Side-chain recognition between a minibinder and an Alistipes DUF1573 protein

The target was a DUF1573 domain-containing protein from an unclassified Alistipes, possibly represented here by a single domain. Its site consisted mainly of strands, with exposed backbone edges and a mixture of hydrophobic and charged side chains. The 70-residue binder met it with two strands, a helix and the adjoining loops. Binding was never measured, and every structure and outcome described here is a computed prediction.

Target sequence: MHGSTDTLRFGRLGSGEIAVLRFQLENTSAKPLVILSTQRSCGCISLDHDAQPLAPGQARTLEMTFDSRGEYGWQLKRMDLILSGAQKPLRIFVEADIE

Starting binder sequence: QSANYLRATPLAPYRRKAGESESSWEEMELENPEDNSIPLDPEETDEEQERRHRRVEYRRYLARKRRRAQ

The predicted pose of the binder on its target:
């Protein structure tokens, strides 16, 4: 059973903190993929990606940054990754609890 | 098309106060990865999928909050 949406969880942050979550992004498909761009529901999140292809089975470490200034309470944000050769963006959610 | 799935595996996050130097990063505790994915439903629109995802994540958040309060 494939086809799930990932959530990156920052956990609890104090308001005014900036957090970086490193993660391994693995290409589990049979073809090379390229992240062309991102679309975000909030300017408070950003992803440090490049244009190098991700070969089938290859993983790469990326960093998601969450800037908690101006955010309070439980937060769920969305980032869509625009991929070469894919018909739909890959959707990633970002969660944090800002105190 | 779900056949072109990417998988994200989180590593330990880091935090700092805004306005402090980049050398002041502190490692954070990694959240439980068992809550990491929610299955896609091909019958859902993008709006329906996002609403369901938000409901599931909020329920998970409340459960985590209750466990910490015990």
């Amino acid at each position: 059973m494939h086809g799930s949406t990932d959530t990156l969880r920052f956990g609890r942050l104090g308001s005014g903190e900036i957090a970086v979550l490193r993660f391994q992004l693995e290409n589990t498909s049979a073809k090379p993929l390229v992240i062309l761009s991102t679309q975000r529901s909030c300017g408070c999140i950003s992803l440090d990606h490049d244009a190098q292809p991700l070969a089938p089975g290859q993983a790469r470490t990326l960093e998601m940054t969450f800037d908690s200034r101006g955010e309070y309470g439980w937060q769920l944000k969305r980032m869509d990754l625009i991929l070469s050769g894919a018909q739909k963006p890959l959707r990633i959610f970002v969660e944090a609890d800002i105190e | 098309q779900s056949a072109n799935y990417l998988r994200a595996t989180p590593l330990a996050p880091y935090r700092r106060k805004a306005g402090e130097s980049e050398s002041s990063w502190e490692e954070m505790e990694l959240e439980n990865p068992e809550d990491n994915s929610i299955p896609l439903d091909p019958e859902e629109t993008d709006e329906e999928q996002e609403r369901r995802h938000r409901r599931v994540e909020y329920r998970r958040y409340l459960a985590r909050k209750r466990r910490r309060a015990q």

Each step made substitutions in the best design so far, initially the starting binder, and was judged against it.

The first step was p.Ser2Ala+p.Leu40Phe+p.Arg64Met. Binder Ser2 had no steady contact, Leu40 lay against target Gly3 and Ser4, and Arg64 formed a salt bridge with target Glu95. The variant was likely on par with the start. None of the new residues held a steady contact, which suggested that the lost interactions were dispensable or offset elsewhere.

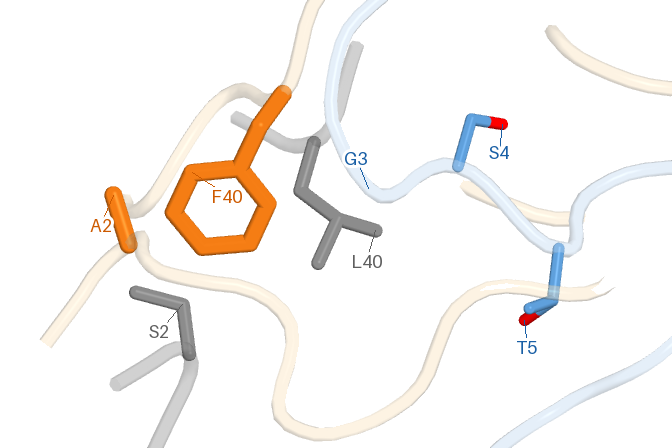
Binder p.Leu40Phe+p.Ser2Ala with target Gly3, Ser4 and Thr5; close-ups show old side chains in gray, new ones in orange and target residues in blue. Only one of the repeated predictions is pictured each time, with dashes for its possible hydrogen bonds; the description keeps to bonds found in a majority of the models.

In p.Asn4Val+p.Ser37Ala+p.Tyr58Asn, the original Asn4 grazed target Ser29, Ser37 grazed target Ser4 to Asp6, and Tyr58 rested on target Trp74. With these introduced, predicted binding held steady. Val4 made no lasting contact, Ala37 stayed marginal and Asn58 still reached Trp74, so binder position 58 apparently did not need a ring.

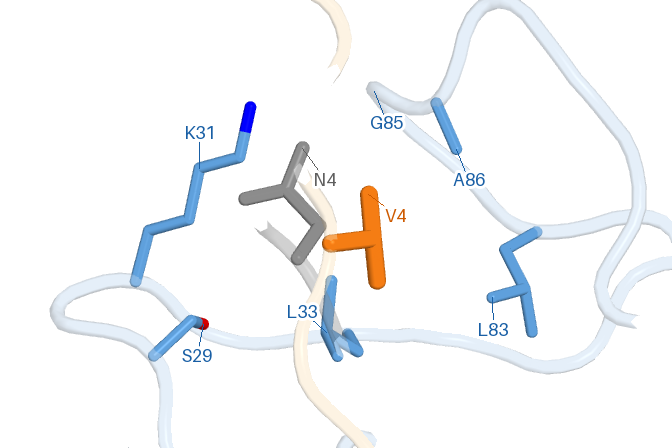
Binder p.Asn4Val near target Ser29, Leu33 and Ala86.

Next came p.Pro10Tyr+p.Ser37Leu, at two lightly engaged positions: Pro10 skimmed target Leu21 to Phe23, and Ser37 target Ser4 to Asp6. The pair likely made the binder neither tighter nor looser. Tyr10 packed against target Thr5, Leu8, Leu21 and Phe23, and Leu37 against target Ser4 to Asp6. The contacts did not explain why this extra packing brought no gain.

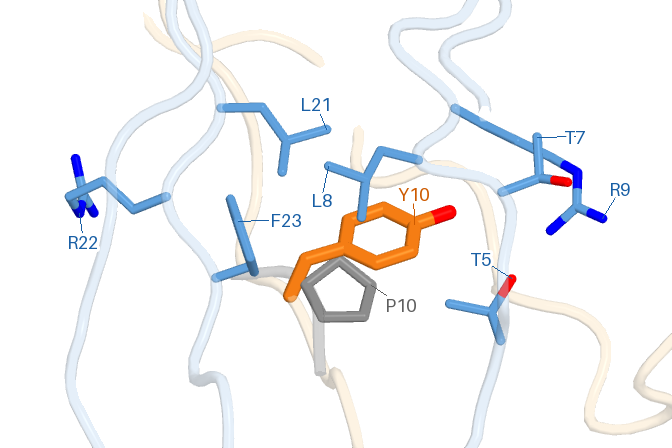
Binder p.Pro10Tyr among target Thr5, Leu8, Leu21 and Phe23.

The step p.His53Leu+p.Arg54Ile+p.Tyr61Asn altered the helix. His53 had packed on target Thr5 and Phe93, Arg54 on target Trp74 and Leu76, and Tyr61 on target Trp74; they hydrogen-bonded, respectively, to target Thr7, the Leu76 backbone and Asp97. The result was likely a poorer binder. Asn61 kept its bond, but Leu53 and Ile54 could only pack. Their lost hydrogen bonds or the missing ring at 61 may have been responsible.

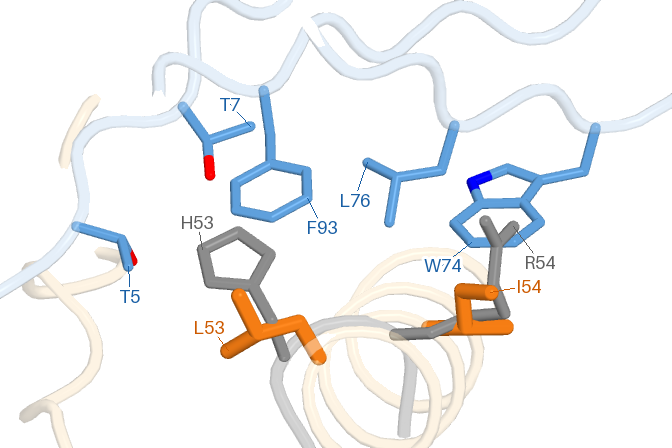
Binder p.His53Leu+p.Arg54Ile with target Thr5, Thr7, Trp74, Leu76 and Phe93.

With p.Arg7Trp+p.Arg16Phe+p.Tyr58Val, two strand arginines and a helix tyrosine were replaced. Arg7 had joined target Glu26 through both backbone and salt bridge, Arg16 had paired with the backbone of target Ile18, and Tyr58 had touched target Trp74. Predicted binding became far looser. No reliable bound arrangement emerged, so no contacts could be read. Losing the charge partner of Glu26 was one possible cause.

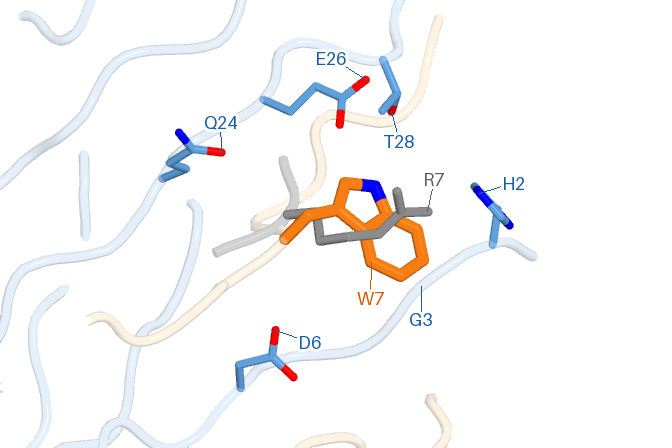
Binder p.Arg7Trp near target Gln24, Glu26 and Thr28.

Before p.Ile38Tyr+p.Glu57Asp+p.Arg64Lys, Ile38 paired with the backbone of target Thr5. Glu57 bonded to target Thr7 and Arg9 and packed on target Trp74 and Leu76, while Arg64 bridged to target Glu95. The set likely left affinity unchanged. Tyr38 kept the pairing and added a hydrogen bond to Arg9, Asp57 retained Arg9 and Trp74, and Lys64 disengaged. Gains and losses may have cancelled.

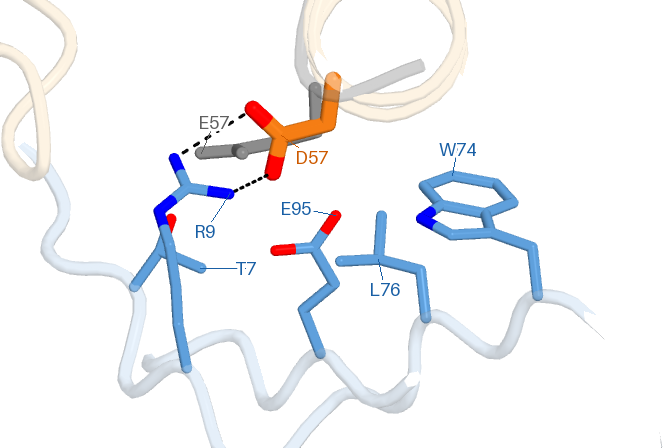
Binder p.Glu57Asp with target Thr7, Arg9, Trp74, Leu76 and Glu95.

The step p.Trp25Glu+p.Arg64His replaced a loop tryptophan that covered target Ile18, Ala19 and Val20, along with the partner of target Glu95. This was likely a weaker binder than the best design so far. Neither new residue held a contact, and binder Tyr14 and Arg16 lost their backbone pairing. Since Arg64 had twice been replaced without evident cost, the likelier cause was losing a hydrophobic cover that steadied the strand.

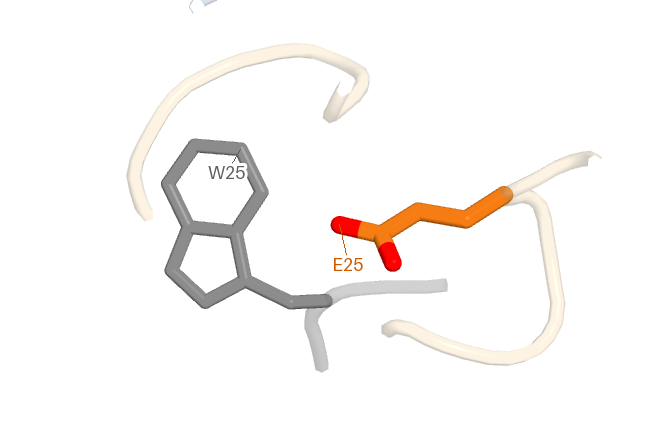
Binder p.Trp25Glu, with the old binder laid onto the new pose and no target residue near enough to draw.

In p.Gln1Tyr+p.Ser2His+p.His53Val, Gln1 had brushed target Lys88, Ser2 had been free, and His53 had engaged target Thr5, Thr7 and Phe93. Once these were introduced, the model showed steady binding. Tyr1 reached target Met1, His2 lay on Lys88, and Val53 kept only Phe93. The histidine's hydrogen bond seemed expendable, although the new terminal contacts could have compensated.

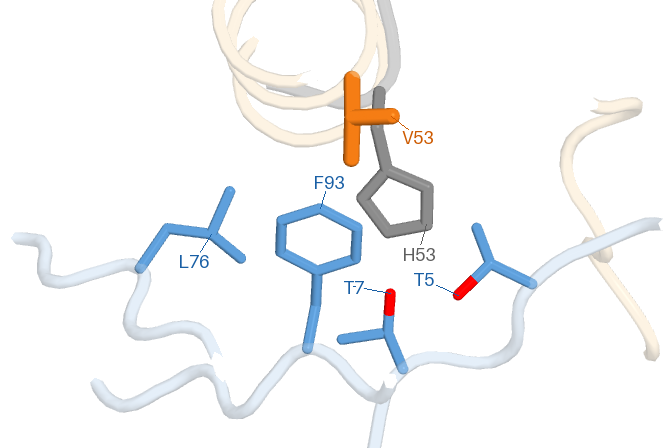
Binder p.His53Val with target Thr5, Thr7 and Phe93.

The pair p.Ser37Ala+p.His53Phe revisited the marginal serine beside target Ser4 to Asp6 and the histidine on target Thr5, Thr7 and Phe93. It likely neither strengthened nor weakened binding. Ala37 just grazed Ser4, while Phe53 packed on Asp6 and Phe93. Nonpolar contact with Phe93 appeared to suffice at this helix position.

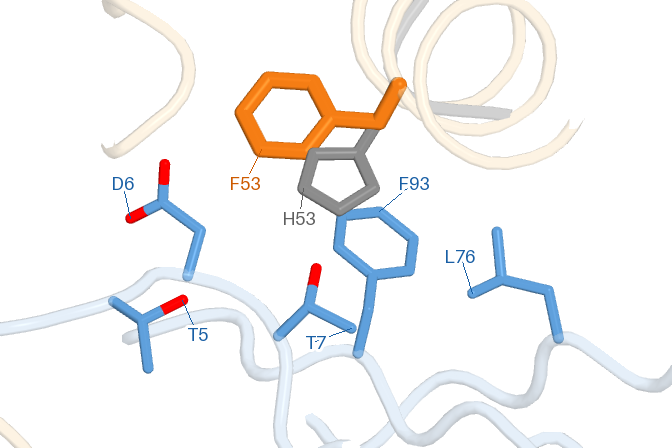
Binder p.His53Phe with target Asp6, Thr7 and Phe93.

Then came p.Ala3Pro+p.Leu11Phe+p.Tyr61Gly. Ala3 had no steady partner, Leu11 paired with and packed on target Arg22, and Tyr61 spanned target Trp74 and Asp97. The variant was likely a poorer binder. The pose shifted, Pro3 stayed free and Phe11 added target Phe23, but Gly61 touched nothing. Glycine removes a side chain and tends to destabilize helices, making it a plausible but unisolated cause.

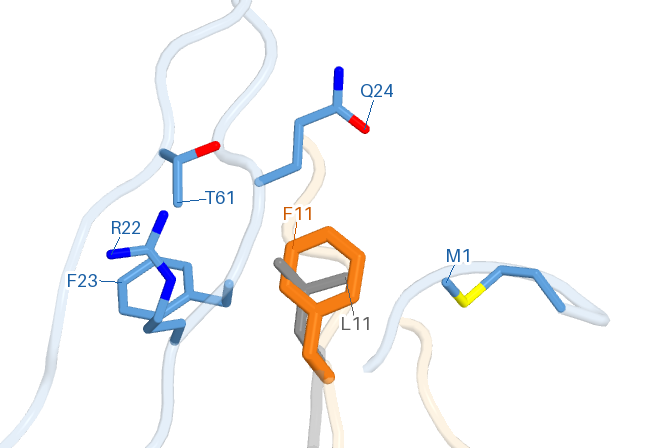
Binder p.Leu11Phe with target Arg22, Phe23 and Gln24.

In p.Pro13Leu+p.Asn36Thr, the strand proline had rested on target Leu21 and the loop asparagine had hydrogen-bonded to target Arg9. Introducing them gave tighter predicted binding, and this became the best design so far. Binder Leu13 packed on both target Phe10 and Leu21, while Thr36 made only glancing contacts. Leucine plausibly suited this hydrophobic patch and formed a more regular strand than proline, though it was not tested alone.

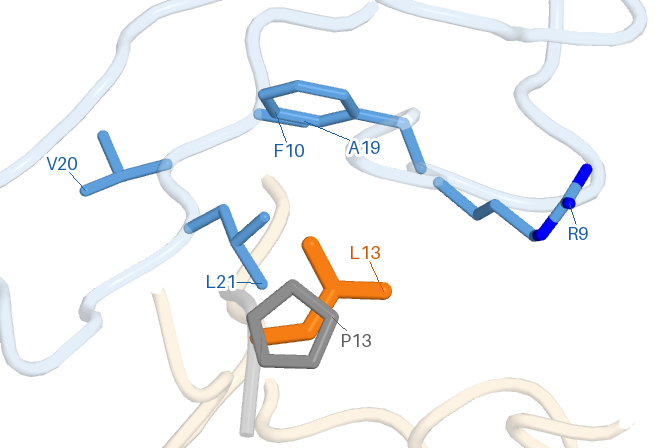
Binder p.Pro13Leu with target Phe10 and Leu21.

On that new background, p.Leu13Phe+p.Arg15Asn replaced the leucine on target Phe10 and Leu21 and an arginine that lay across target Leu13 and Ala19 and bridged to target Glu17. The pair likely made the binder far looser. Phe13 left Leu21, packing on target Phe10, Leu13 and Ala19, and Asn15 offered Glu17 only a neutral hydrogen bond. A poorly fitting ring, the lost charge pair or both could account for it.

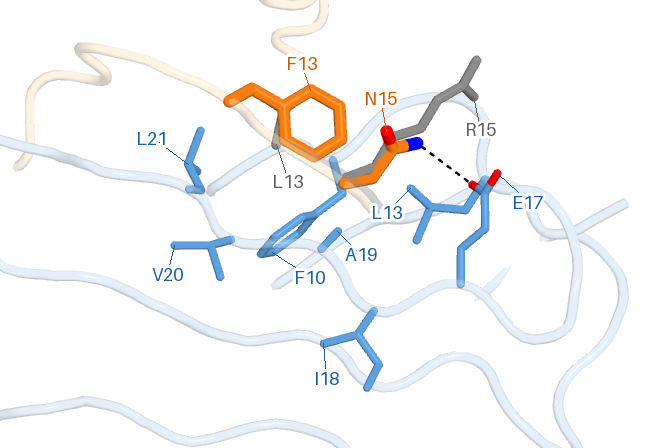
Binder p.Leu13Phe+p.Arg15Asn with target Phe10, Leu13, Glu17, Ala19 and Leu21.

The step p.Arg7Asn+p.Ala12Tyr changed the salt-bridge partner of target Glu26 and an alanine paired with the backbone of target Arg22. The product was likely a much poorer binder. Both backbone pairings survived, but the pose moved, Asn7 turned to target Ser4, and Tyr12 packed on Arg22. This second large loss involving binder Arg7 pointed to its salt bridge, although the tyrosine's bulk could have contributed.

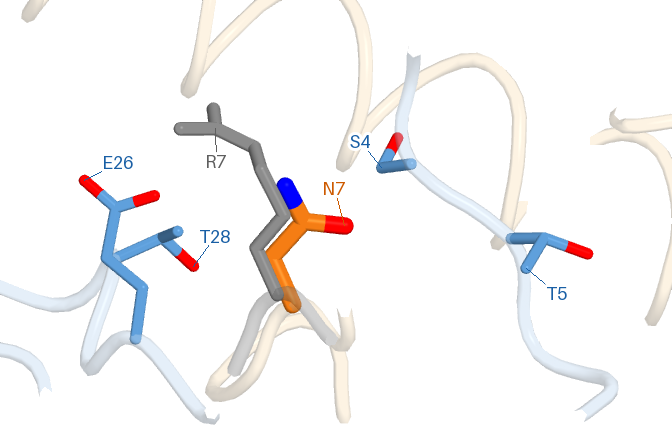
Binder p.Arg7Asn with target Ser4, Glu26 and Thr28.

In p.His53Phe+p.Tyr58Arg, the histidine had contacted target Thr5, Thr7 and Phe93, and the tyrosine target Trp74. With the pair in place, computed binding stayed level. Phe53 packed on Thr5 and Phe93, and Arg58 on Trp74. Both positions seemed to accept varied chemistry while that packing remained.

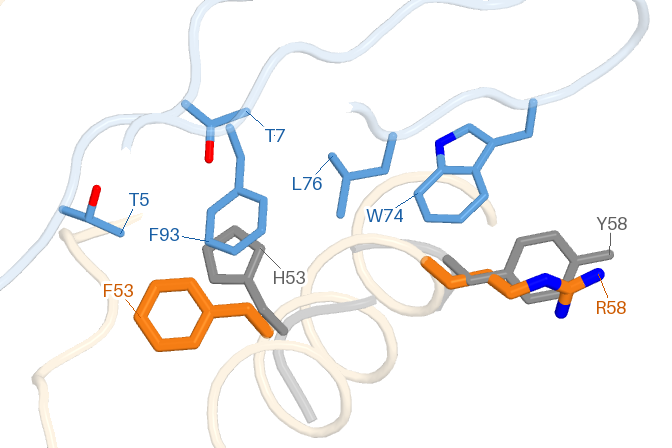
Binder p.His53Phe+p.Tyr58Arg with target Thr5, Trp74 and Phe93.

Next, p.Ser2Thr+p.Tyr61Glu exchanged the unengaged serine and the tyrosine on target Trp74 and Asp97. This likely made the binder looser. Thr2 remained free, while Glu61 touched Trp74 but lost the hydrogen bond and sat near target Glu95 and Asp97. Repulsion among these carboxylates probably compounded the loss of the ring.

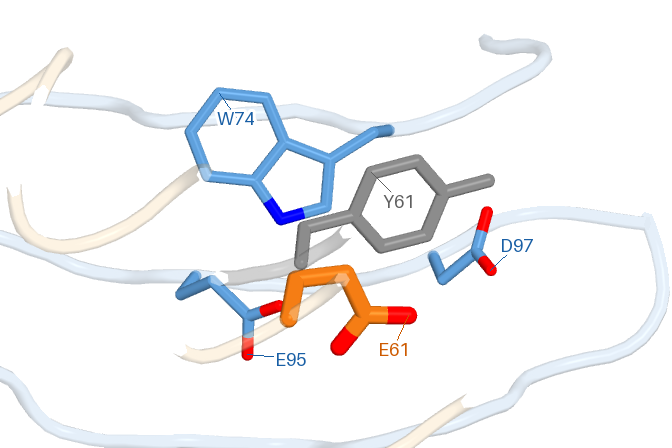
Binder p.Tyr61Glu with target Trp74, Glu95 and Asp97.

Before p.Ala12Ser+p.Glu57Ala+p.Leu62Arg, Ala12 paired with target Arg22 and Leu62 had no steady contact. Glu57 bonded to target Thr7 and Arg9 and packed on target Trp74 and Leu76, but lay near the like charge of target Glu95. The variant was likely a better binder and became the best design so far. Ser12 added a hydrogen bond to Arg22, Ala57 kept the Trp74 and Leu76 packing, and Arg62 stayed free. Target Arg9 gained bonds to the backbone of binder Asn32 and Glu34. Relieved repulsion and the new bonds may have outweighed the lost salt bridge.

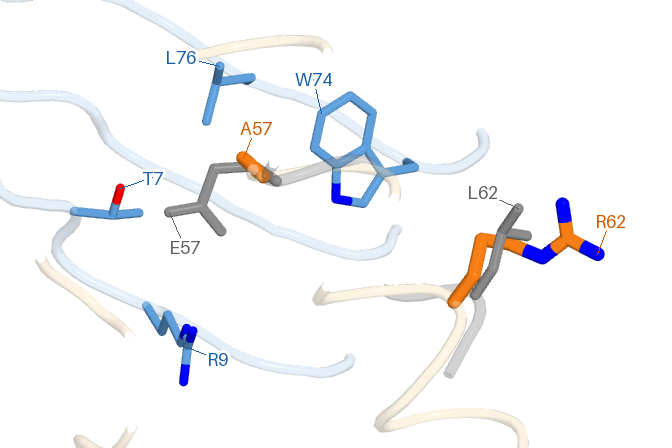
Binder p.Glu57Ala+p.Leu62Arg with target Thr7, Arg9, Trp74 and Leu76.

From there, p.Gln49His+p.Tyr61Arg replaced a glutamine hydrogen-bonded to target Thr5 and Arg91, and the tyrosine on target Trp74 and Asp97. Introducing them gave looser predicted binding. His49 kept only Thr5, while Arg61 packed on Trp74 and formed a salt bridge with Asp97. Complementary charge perhaps could not replace the aromatic ring, though the lost Arg91 bond may also have mattered.

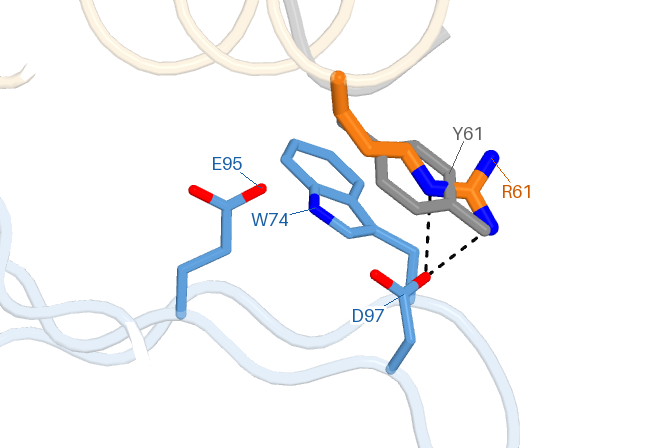
Binder p.Tyr61Arg with target Trp74, Glu95 and Asp97.

The best design overall carried p.Ala12Ser+p.Pro13Leu+p.Asn36Thr+p.Glu57Ala+p.Leu62Arg. It was predicted to bind far better than the start, with a confidently modelled interface.

Final binder sequence: QSANYLRATPLSLYRRKAGESESSWEEMELENPEDTSIPLDPEETDEEQERRHRRVAYRRYRARKRRRAQ

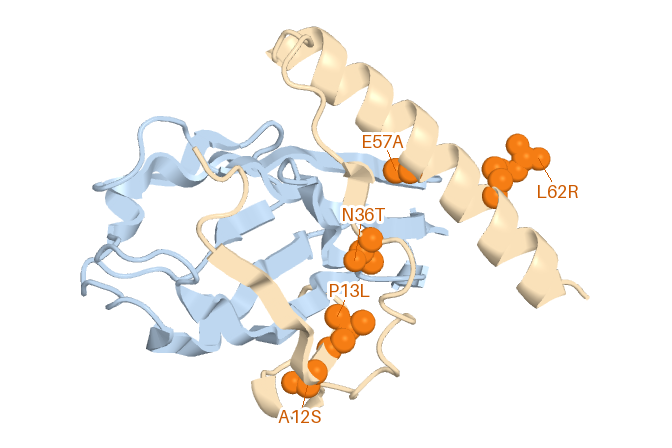
The final complex, with the target in pale blue, the binder in pale orange and side chains that differ from the start as orange spheres.

The predictions favored a binder strand paired along target Ile18 to Glu26, with side chains matched to the surface beside it. These were binder Arg7 and Arg15 opposite target Glu26 and Glu17, leucine at binder position 13 on target Phe10 and Leu21, and a small polar residue at 12 beside target Arg22. A large hydrophobic residue, binder Trp25, covered target Ile18 to Val20.

On the helix, they favored alanine at 57 against target Trp74 and Leu76, and tyrosine at 61, able both to pack on target Trp74 and to hydrogen-bond to target Asp97. Every variant lacking that tyrosine was predicted to bind less well. Binder positions 37, 53, 58 and 64 were more permissive. The changes to avoid were removing the arginines at 7 and 15, stripping away Trp25, and placing an acid at 61 beside target Glu95 and Asp97. Because substitutions always came in groups, each of these preferences remained an inference.